# Minibinder mutants against a DsbD N-terminal domain-containing protein

The target is a thiol:disulfide interchange protein DsbD N-terminal domain-containing protein from Pseudomonadota.

Target sequence: MKKKNRASAAASGSLLAAIGLFASLSALANKVDIVDVQVTPQGGGSYRFDVTLKHDDEGWDHYASKWQVLSPHGKLLGERVLLHPHVSEQPFTRSLGGVEIPAGLREVDVRAWDTVHGEGETMRVKLPAQ

Starting binder: QRPTRESIEKNIRALFRNLQQLARQSIDPAEAEQEARESIAFIQDIARELGLDEAKAAEILAELREQLKGASVEEMIRFVHEAYRKLAEL

All structures and binding effects described here are predictions, and none has been measured.

## Mutant 1

What happens when the starting binder gets leucine in place of Asn18, alanine in place of Ile27, tyrosine in place of Glu31 and valine in place of Ala36?

Computed binding goes down, and the mutant cannot be placed reliably on the target. Originally, Asn18 hydrogen-bonds to target Tyr63 and the Leu83 backbone, Ile27 rests on target Arg80, and Glu31 forms a salt bridge with that arginine and hydrogen-bonds to target Ser95. Ala36 has no lasting contact. Losing the polar links could explain the drop, but no single change can be blamed.

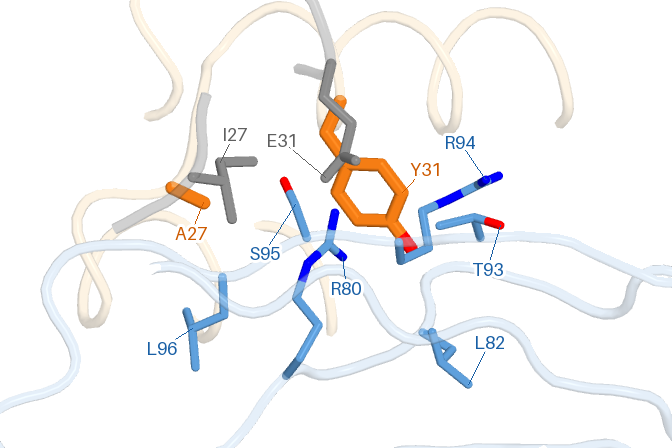
Tyrosine in place of Glu31 and alanine in place of Ile27, overlaid on the earlier pose near target Arg80 and Ser95, with old side chains gray, new ones orange and target residues blue. These views use one predicted model apiece and draw its polar contacts as dashes; only those that persist from model to model count as bonds in the text.

## Mutant 2

How does the starting binder fare with leucine in place of Asn11, lysine in place of both Gln21 and Gln25, and glutamine in place of Glu38?

Computed binding goes down sharply, with no dependable bound structure. In the starting design, Asn11 lies against target Trp60, Gln21 touches target Val81, Gln25 hydrogen-bonds to the target backbone at Glu79 and Val81, and Glu38 pairs with target Arg94. Together the changes add positive charge near the target's arginines, which may be unfavorable.

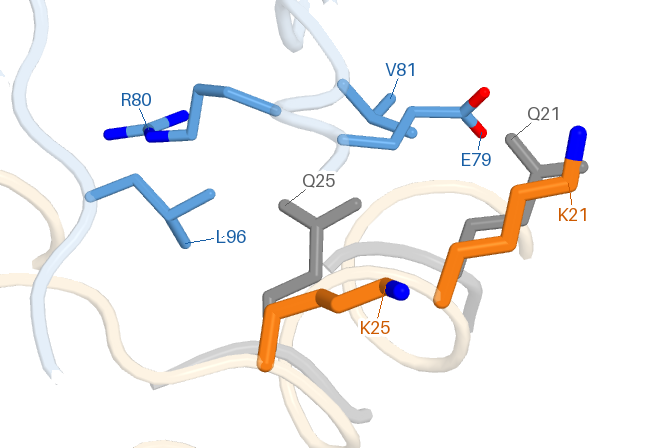
Lysines in place of Gln21 and Gln25, overlaid on the earlier pose beside target Glu79, Arg80 and Val81.

## Mutant 3

What does glutamine in place of Ile27 do by itself?

It sends computed binding down and leaves the binder's placement uncertain. Ile27 sits in the loop between the first two helices and leans on target Arg80. A nonpolar side chain probably suits the arginine's hydrocarbon stem better than an amide does. The starting design remains the running best.

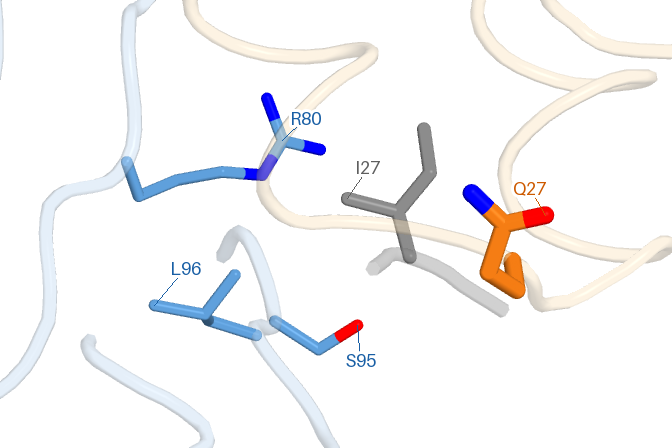
Glutamine in place of Ile27, overlaid on the earlier pose near target Arg80, Ser95 and Leu96.

## Mutant 4

What follows from valine in place of Ala14, in the first helix?

Computed binding goes up, and this mutant becomes the running best. Both side chains lie against target Trp60, so the partner is unchanged. Valine's extra methyl groups plausibly cover more of the broad indole ring.

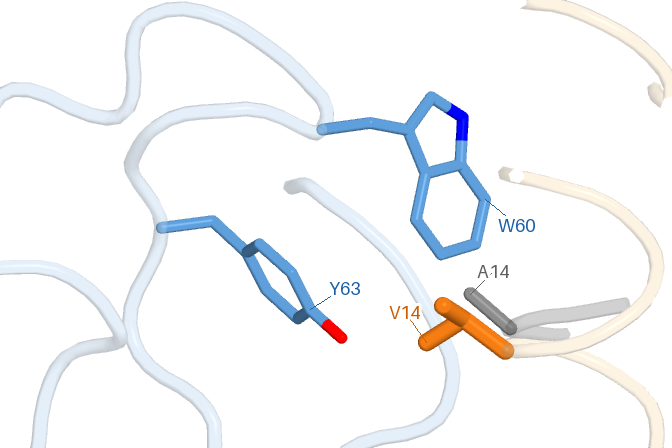
Valine in place of Ala14, beside target Trp60 and Tyr63.

## Mutant 5

With Val14 carried forward, what is the effect of leucine in place of Asn18?

Computed binding goes down a long way, and no trustworthy pose emerges. From the first helix, Asn18 touches target Val81 and Leu83 while hydrogen-bonding to target Tyr63 and the Leu83 backbone. Leucine is similar in size but its side chain cannot hydrogen-bond, which suggests that filling the space is not enough.

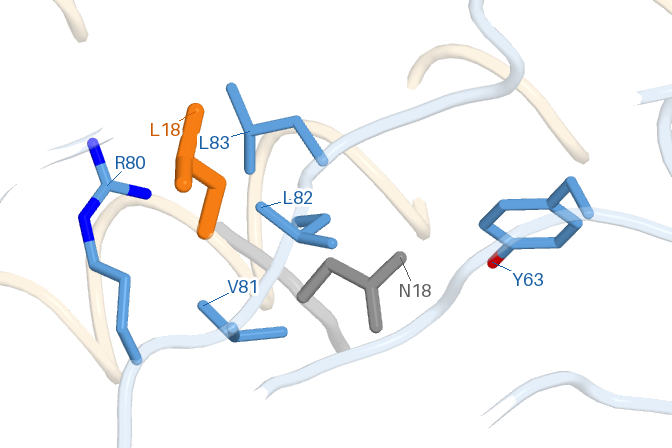
Leucine in place of Asn18, overlaid on the earlier pose among target Tyr63, Val81 and Leu83.

## Mutant 6

How does the running best respond to serine in place of Leu22?

Its computed binding goes down. Leu22, in the first helix, rests against target Val81, whereas serine only grazes target Leu83. Binder Gln25 also gives up its hydrogen bond to the target's Val81 backbone, though it gains contact with target Leu96. A small polar residue seems a poor cover for this nonpolar patch.

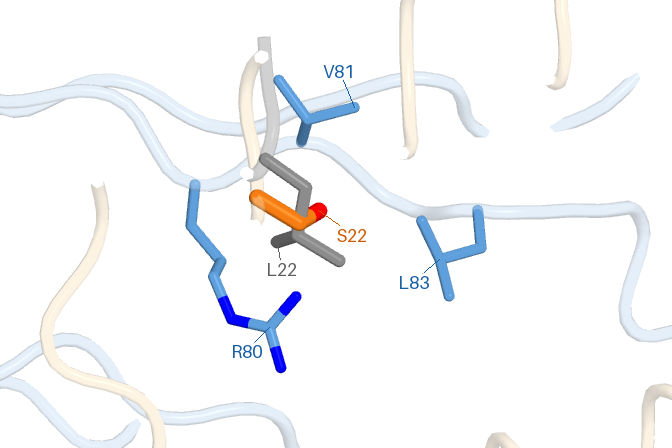
Serine in place of Leu22, near target Arg80, Val81 and Leu83.

## Mutant 7

What comes of phenylalanine in place of Ile8, in the first helix?

Computed binding goes up greatly, so Phe8 joins Val14 in the running best. Neither isoleucine nor phenylalanine touches the target consistently here, and elsewhere binder Glu38 loses contact with target His84. The contacts do not explain the gain. An effect on how the binder's helices sit together is one possibility.

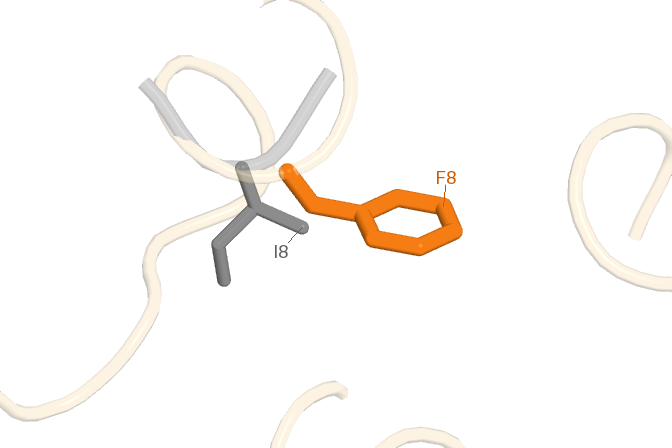
Phenylalanine in place of Ile8, with no target residue near enough to draw.

## Mutant 8

What happens with lysine in place of Glu35, in the second helix?

Computed binding goes down steeply, and the mutant has no reliable docking position. Glu35 touches target Leu83, hydrogen-bonds to target His84 and forms a salt bridge with target Arg94. Reversing its charge likely turns attraction to that arginine into repulsion.

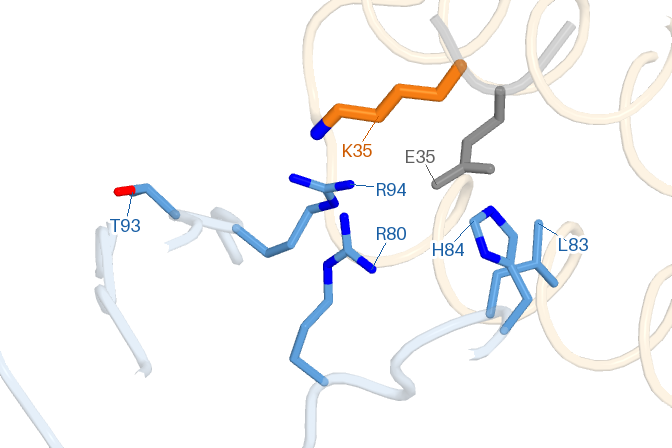
Lysine in place of Glu35, overlaid on the earlier pose near target Arg80, His84 and Arg94.

## Mutant 9

One position earlier, what does arginine in place of Gln34 do?

It takes computed binding far down. Gln34 hydrogen-bonds to target Glu89, but the arginine finds no steady partner, despite having the charge to pair with that glutamate. Binder Asp28 also loses its salt bridge with target Arg48. These lost polar links may account for the drop.

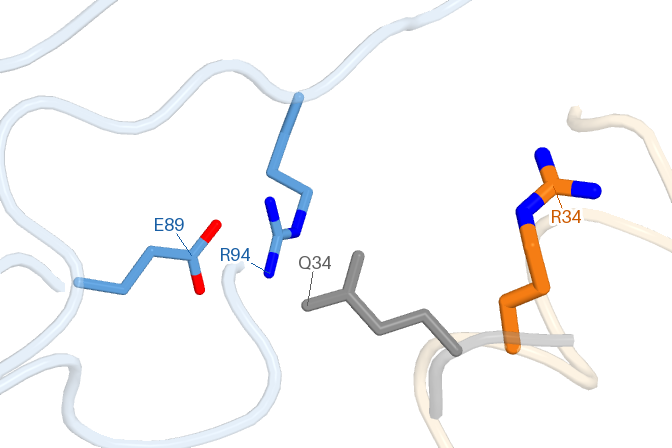
Arginine in place of Gln34, with target Glu89 and Arg94.

## Mutant 10

How does the binder fare with proline in place of Ser26, in the loop?

Computed binding goes down. The backbone of Ser26 hydrogen-bonds to that of target Gly97. Proline loses this bond and rests on target Leu96 instead, while binder Glu38 regains contact with target His84. The new contacts apparently do not make up for the old ones.

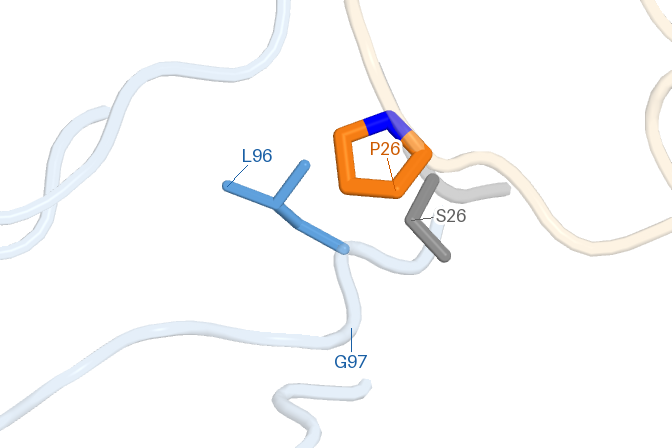
Proline in place of Ser26, beside target Leu96 and Gly97.

## Mutant 11

What results from combining proline in place of Ser26, arginine in place of both Pro29 and Gln34, and methionine in place of Ile43?

Computed binding goes up, and all four changes enter the running best alongside Phe8 and Val14. Pro26 now touches target Leu96 and Gly97 while keeping the backbone hydrogen bond to Gly97. Arg34 hydrogen-bonds to the target's Thr93 backbone, although it lies near the like charge of target Arg94. Binder Asn18 adds a bond to the target's Leu82 backbone and binder Phe42 reaches target His84, while binder Lys10 loses its salt bridge with target Asp61.

Arg29 and Met43, in the second helix, make no steady target contact. Since Pro26 and Arg34 each lower computed binding alone, their effects seem to depend on context, and no single change earns the credit.

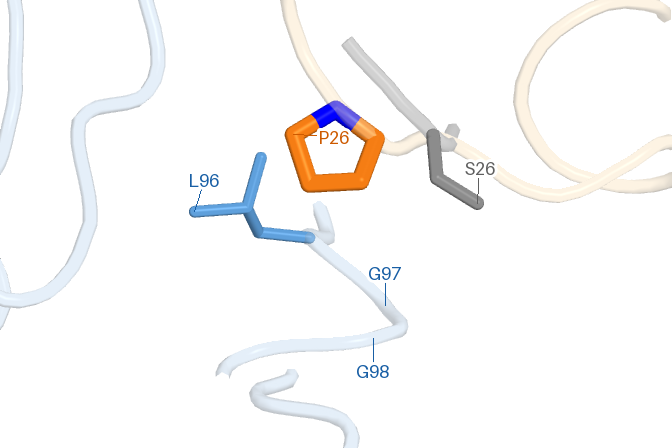
Proline in place of Ser26, with target Leu96, Gly97 and Gly98.

## Mutant 12

In this new running best, what is the effect of lysine in place of Leu22?

Computed binding goes down heavily. Leu22 lies across target Arg80, Val81 and Leu83, and lysine keeps none of these contacts. The binder shifts, gaining hydrogen bonds elsewhere but pulling Val14 and Leu15 off target Trp60 and Asn18 off target Tyr63. Taken with the serine result, this suggests that position 22 needs a sizable nonpolar side chain.

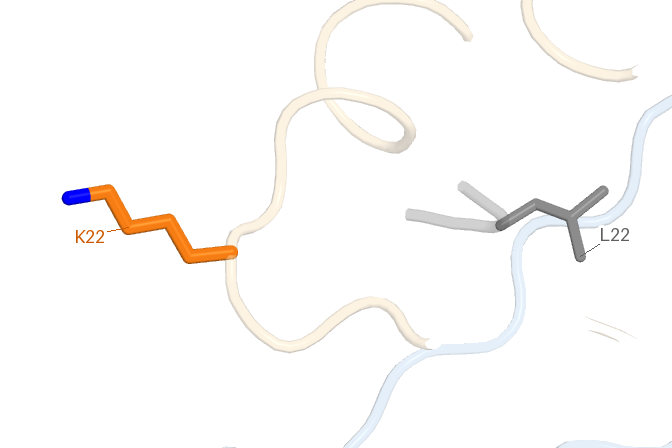
Lysine in place of Leu22, with the old binder overlaid on the new pose and no target residue near enough to draw.

## Mutant 13

What about arginine in place of Gln1, at the binder's N-terminus?

Computed binding stays about level, and the change is not kept. Either residue merely brushes target Glu58, so the added positive charge forms no salt bridge. The chain end probably contributes little to the interface.

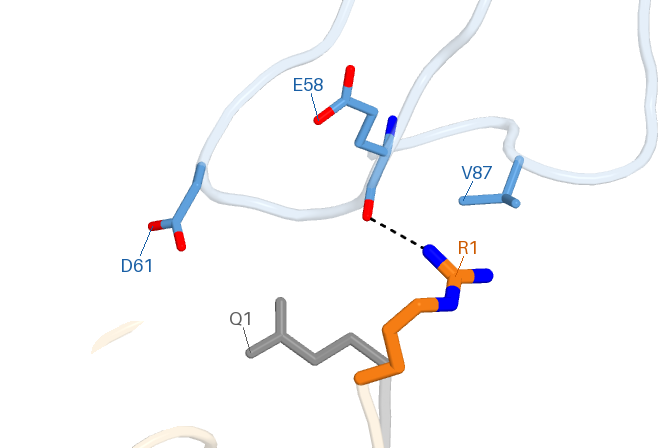
Arginine in place of Gln1, with target Glu58, Asp61 and Val87.

## Mutant 14

What does valine in place of Asn18 do?

Computed binding goes down by a wide margin. Valine still touches target Val81 and Leu83, but the hydrogen bonds to target Tyr63 and the backbone of Leu82 and Leu83 are gone. With leucine also faring badly here, the polar amide looks like the important feature of Asn18.

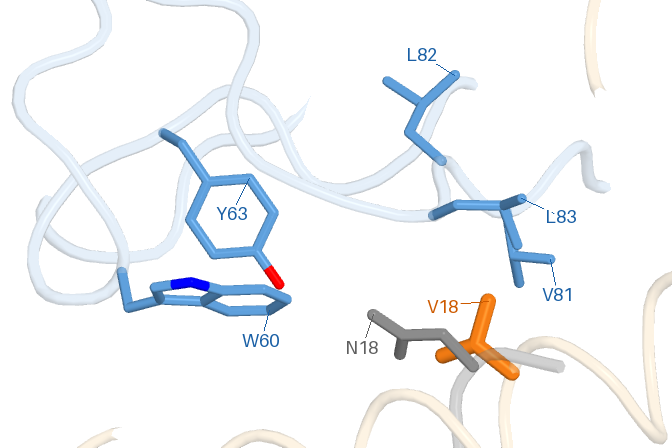
Valine in place of Asn18, among target Tyr63, Val81, Leu82 and Leu83.

## Mutant 15

Now that Arg34 is its neighbor, how does lysine in place of Glu35 fare?

Once more computed binding goes down sharply, with no convincing bound arrangement. In this running best, Glu35 forms salt bridges with target Arg80 and Arg94 and touches target Leu83. The same outcome in both backgrounds supports the idea that this positive patch favors an acidic partner at position 35.

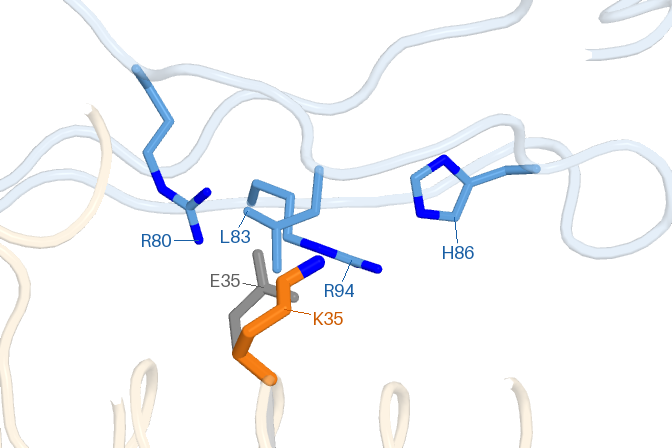
Lysine in place of Glu35, overlaid on the earlier pose near target Arg80, Leu83 and Arg94.

## Mutant 16

What happens with isoleucine in place of Phe8, alanine in place of Leu15, serine in place of Pro26 and glutamate in place of Arg34?

Together they send computed binding far down. Leu15 spans target Trp60 and Leu83, while alanine holds neither. Ser26 keeps only the backbone bond to target Gly97, and Glu34 loses the bond to target Thr93. Binder Leu22 also comes away from target Val81 and Leu83. Thinner nonpolar contact is a plausible cause, but the mutant also undoes the favorable change at position 8, which still has no steady target contact, so the effects cannot be separated.

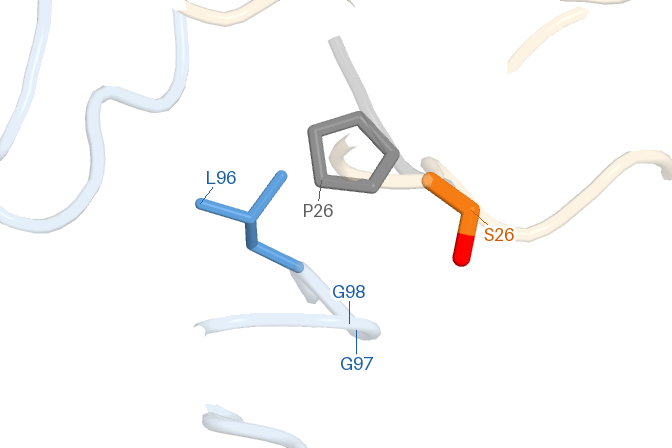
Serine in place of Pro26, beside target Leu96, Gly97 and Gly98.

## Mutant 17

What follows from glutamine in place of Phe42, in the second helix?

Computed binding goes down a great deal. Phe42 lies against target Trp60 and His84. Glutamine retains the His84 contact and hydrogen-bonds to the target's Pro85 backbone, but the binder moves: Phe8 meets target Trp60 as Asn11, Val14 and Leu15 leave it. The ring at position 42 may help seat both helices around the tryptophan.

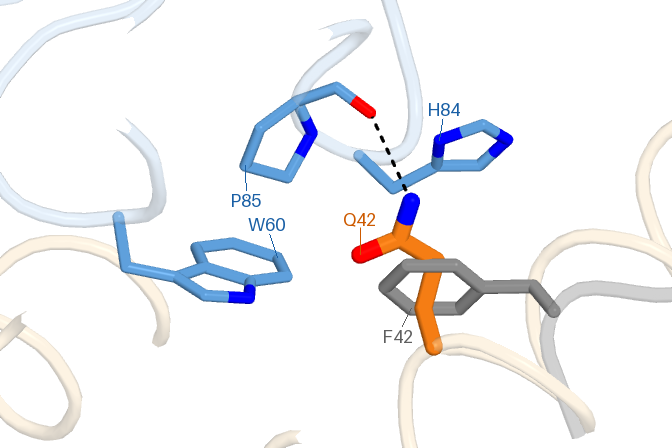
Glutamine in place of Phe42, with target Trp60, His84 and Pro85.

## Mutant 18

How does asparagine in place of Phe42 compare with the running best?

Here too, computed binding goes down steeply. Asparagine touches target Trp60 and His84 and even hydrogen-bonds to the tryptophan. Yet the binder again slides, parting Val14 and Leu15 from target Trp60 and Asn18 from target Tyr63. Neither amide appears able to stand in for a large aromatic surface.

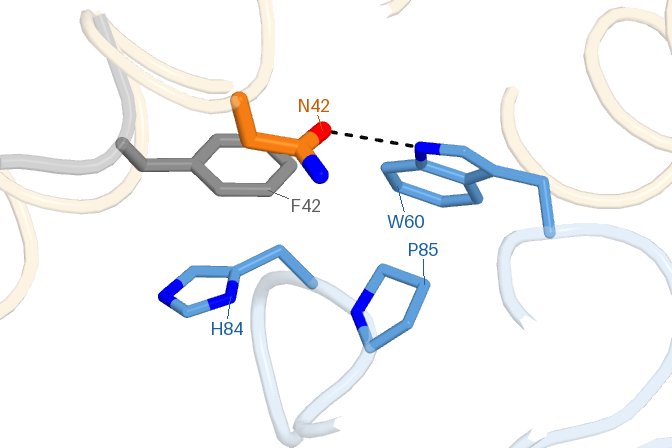
Asparagine in place of Phe42, with target Trp60, His84 and Pro85.

## Mutant 19

What is the effect of asparagine in place of Leu19, in the first helix?

Computed binding goes down severely, and the binder's position becomes uncertain. Leu19 sits against target Leu83. Asparagine has a similar shape but is polar, so it probably makes a poor partner for that hydrocarbon side chain.

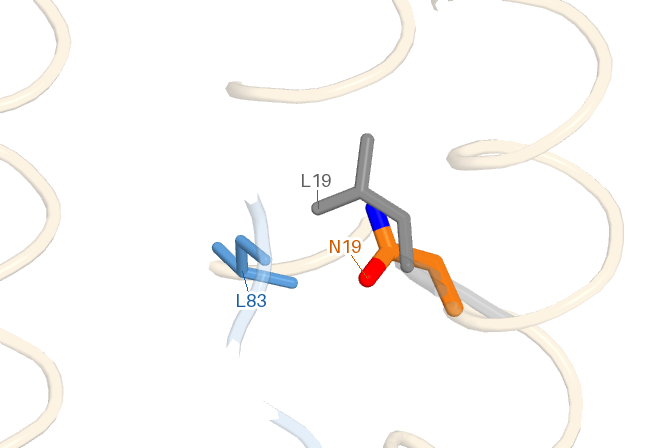
Asparagine in place of Leu19, overlaid on the earlier pose beside target Leu83.

## The overall best and what the target favors

The overall best is mutant 11, whose computed binding is far above that of the starting design and whose interface is confidently predicted. It carries Phe8, Val14, Pro26, Arg29, Arg34 and Met43.

Final binder: QRPTRESFEKNIRVLFRNLQQLARQPIDRAEAEREARESIAFMQDIARELGLDEAKAAEILAELREQLKGASVEEMIRFVHEAYRKLAEL

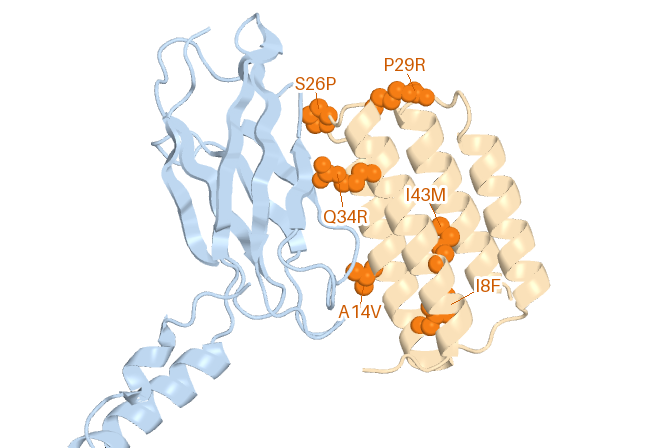
The whole final complex, with the target pale blue, the binder pale orange and side chains that differ from the start as orange spheres.

The predictions favor nonpolar cover for target Trp60, Val81 and Leu83, supplied by binder Val14, Leu15, Leu19, Leu22 and the aromatic Phe42, with Ile27 against target Arg80. Within that surface, they favor asparagine at binder position 18, hydrogen-bonded to target Tyr63 and the nearby backbone.

Opposite target Arg80 and Arg94, they favor acidic side chains, most clearly binder Glu35. Binder Glu31 and Glu38 also form salt bridges there, and Gln25 bonds to the target backbone, but these are changed only in groups. Phe8 is favored without steady target contact, and Pro26 and Arg34 only in the combination that includes Arg29 and Met43.

The predictions argue against polar replacements at binder positions 19, 22, 27 and 42, nonpolar ones at 18, and positive charge at 35.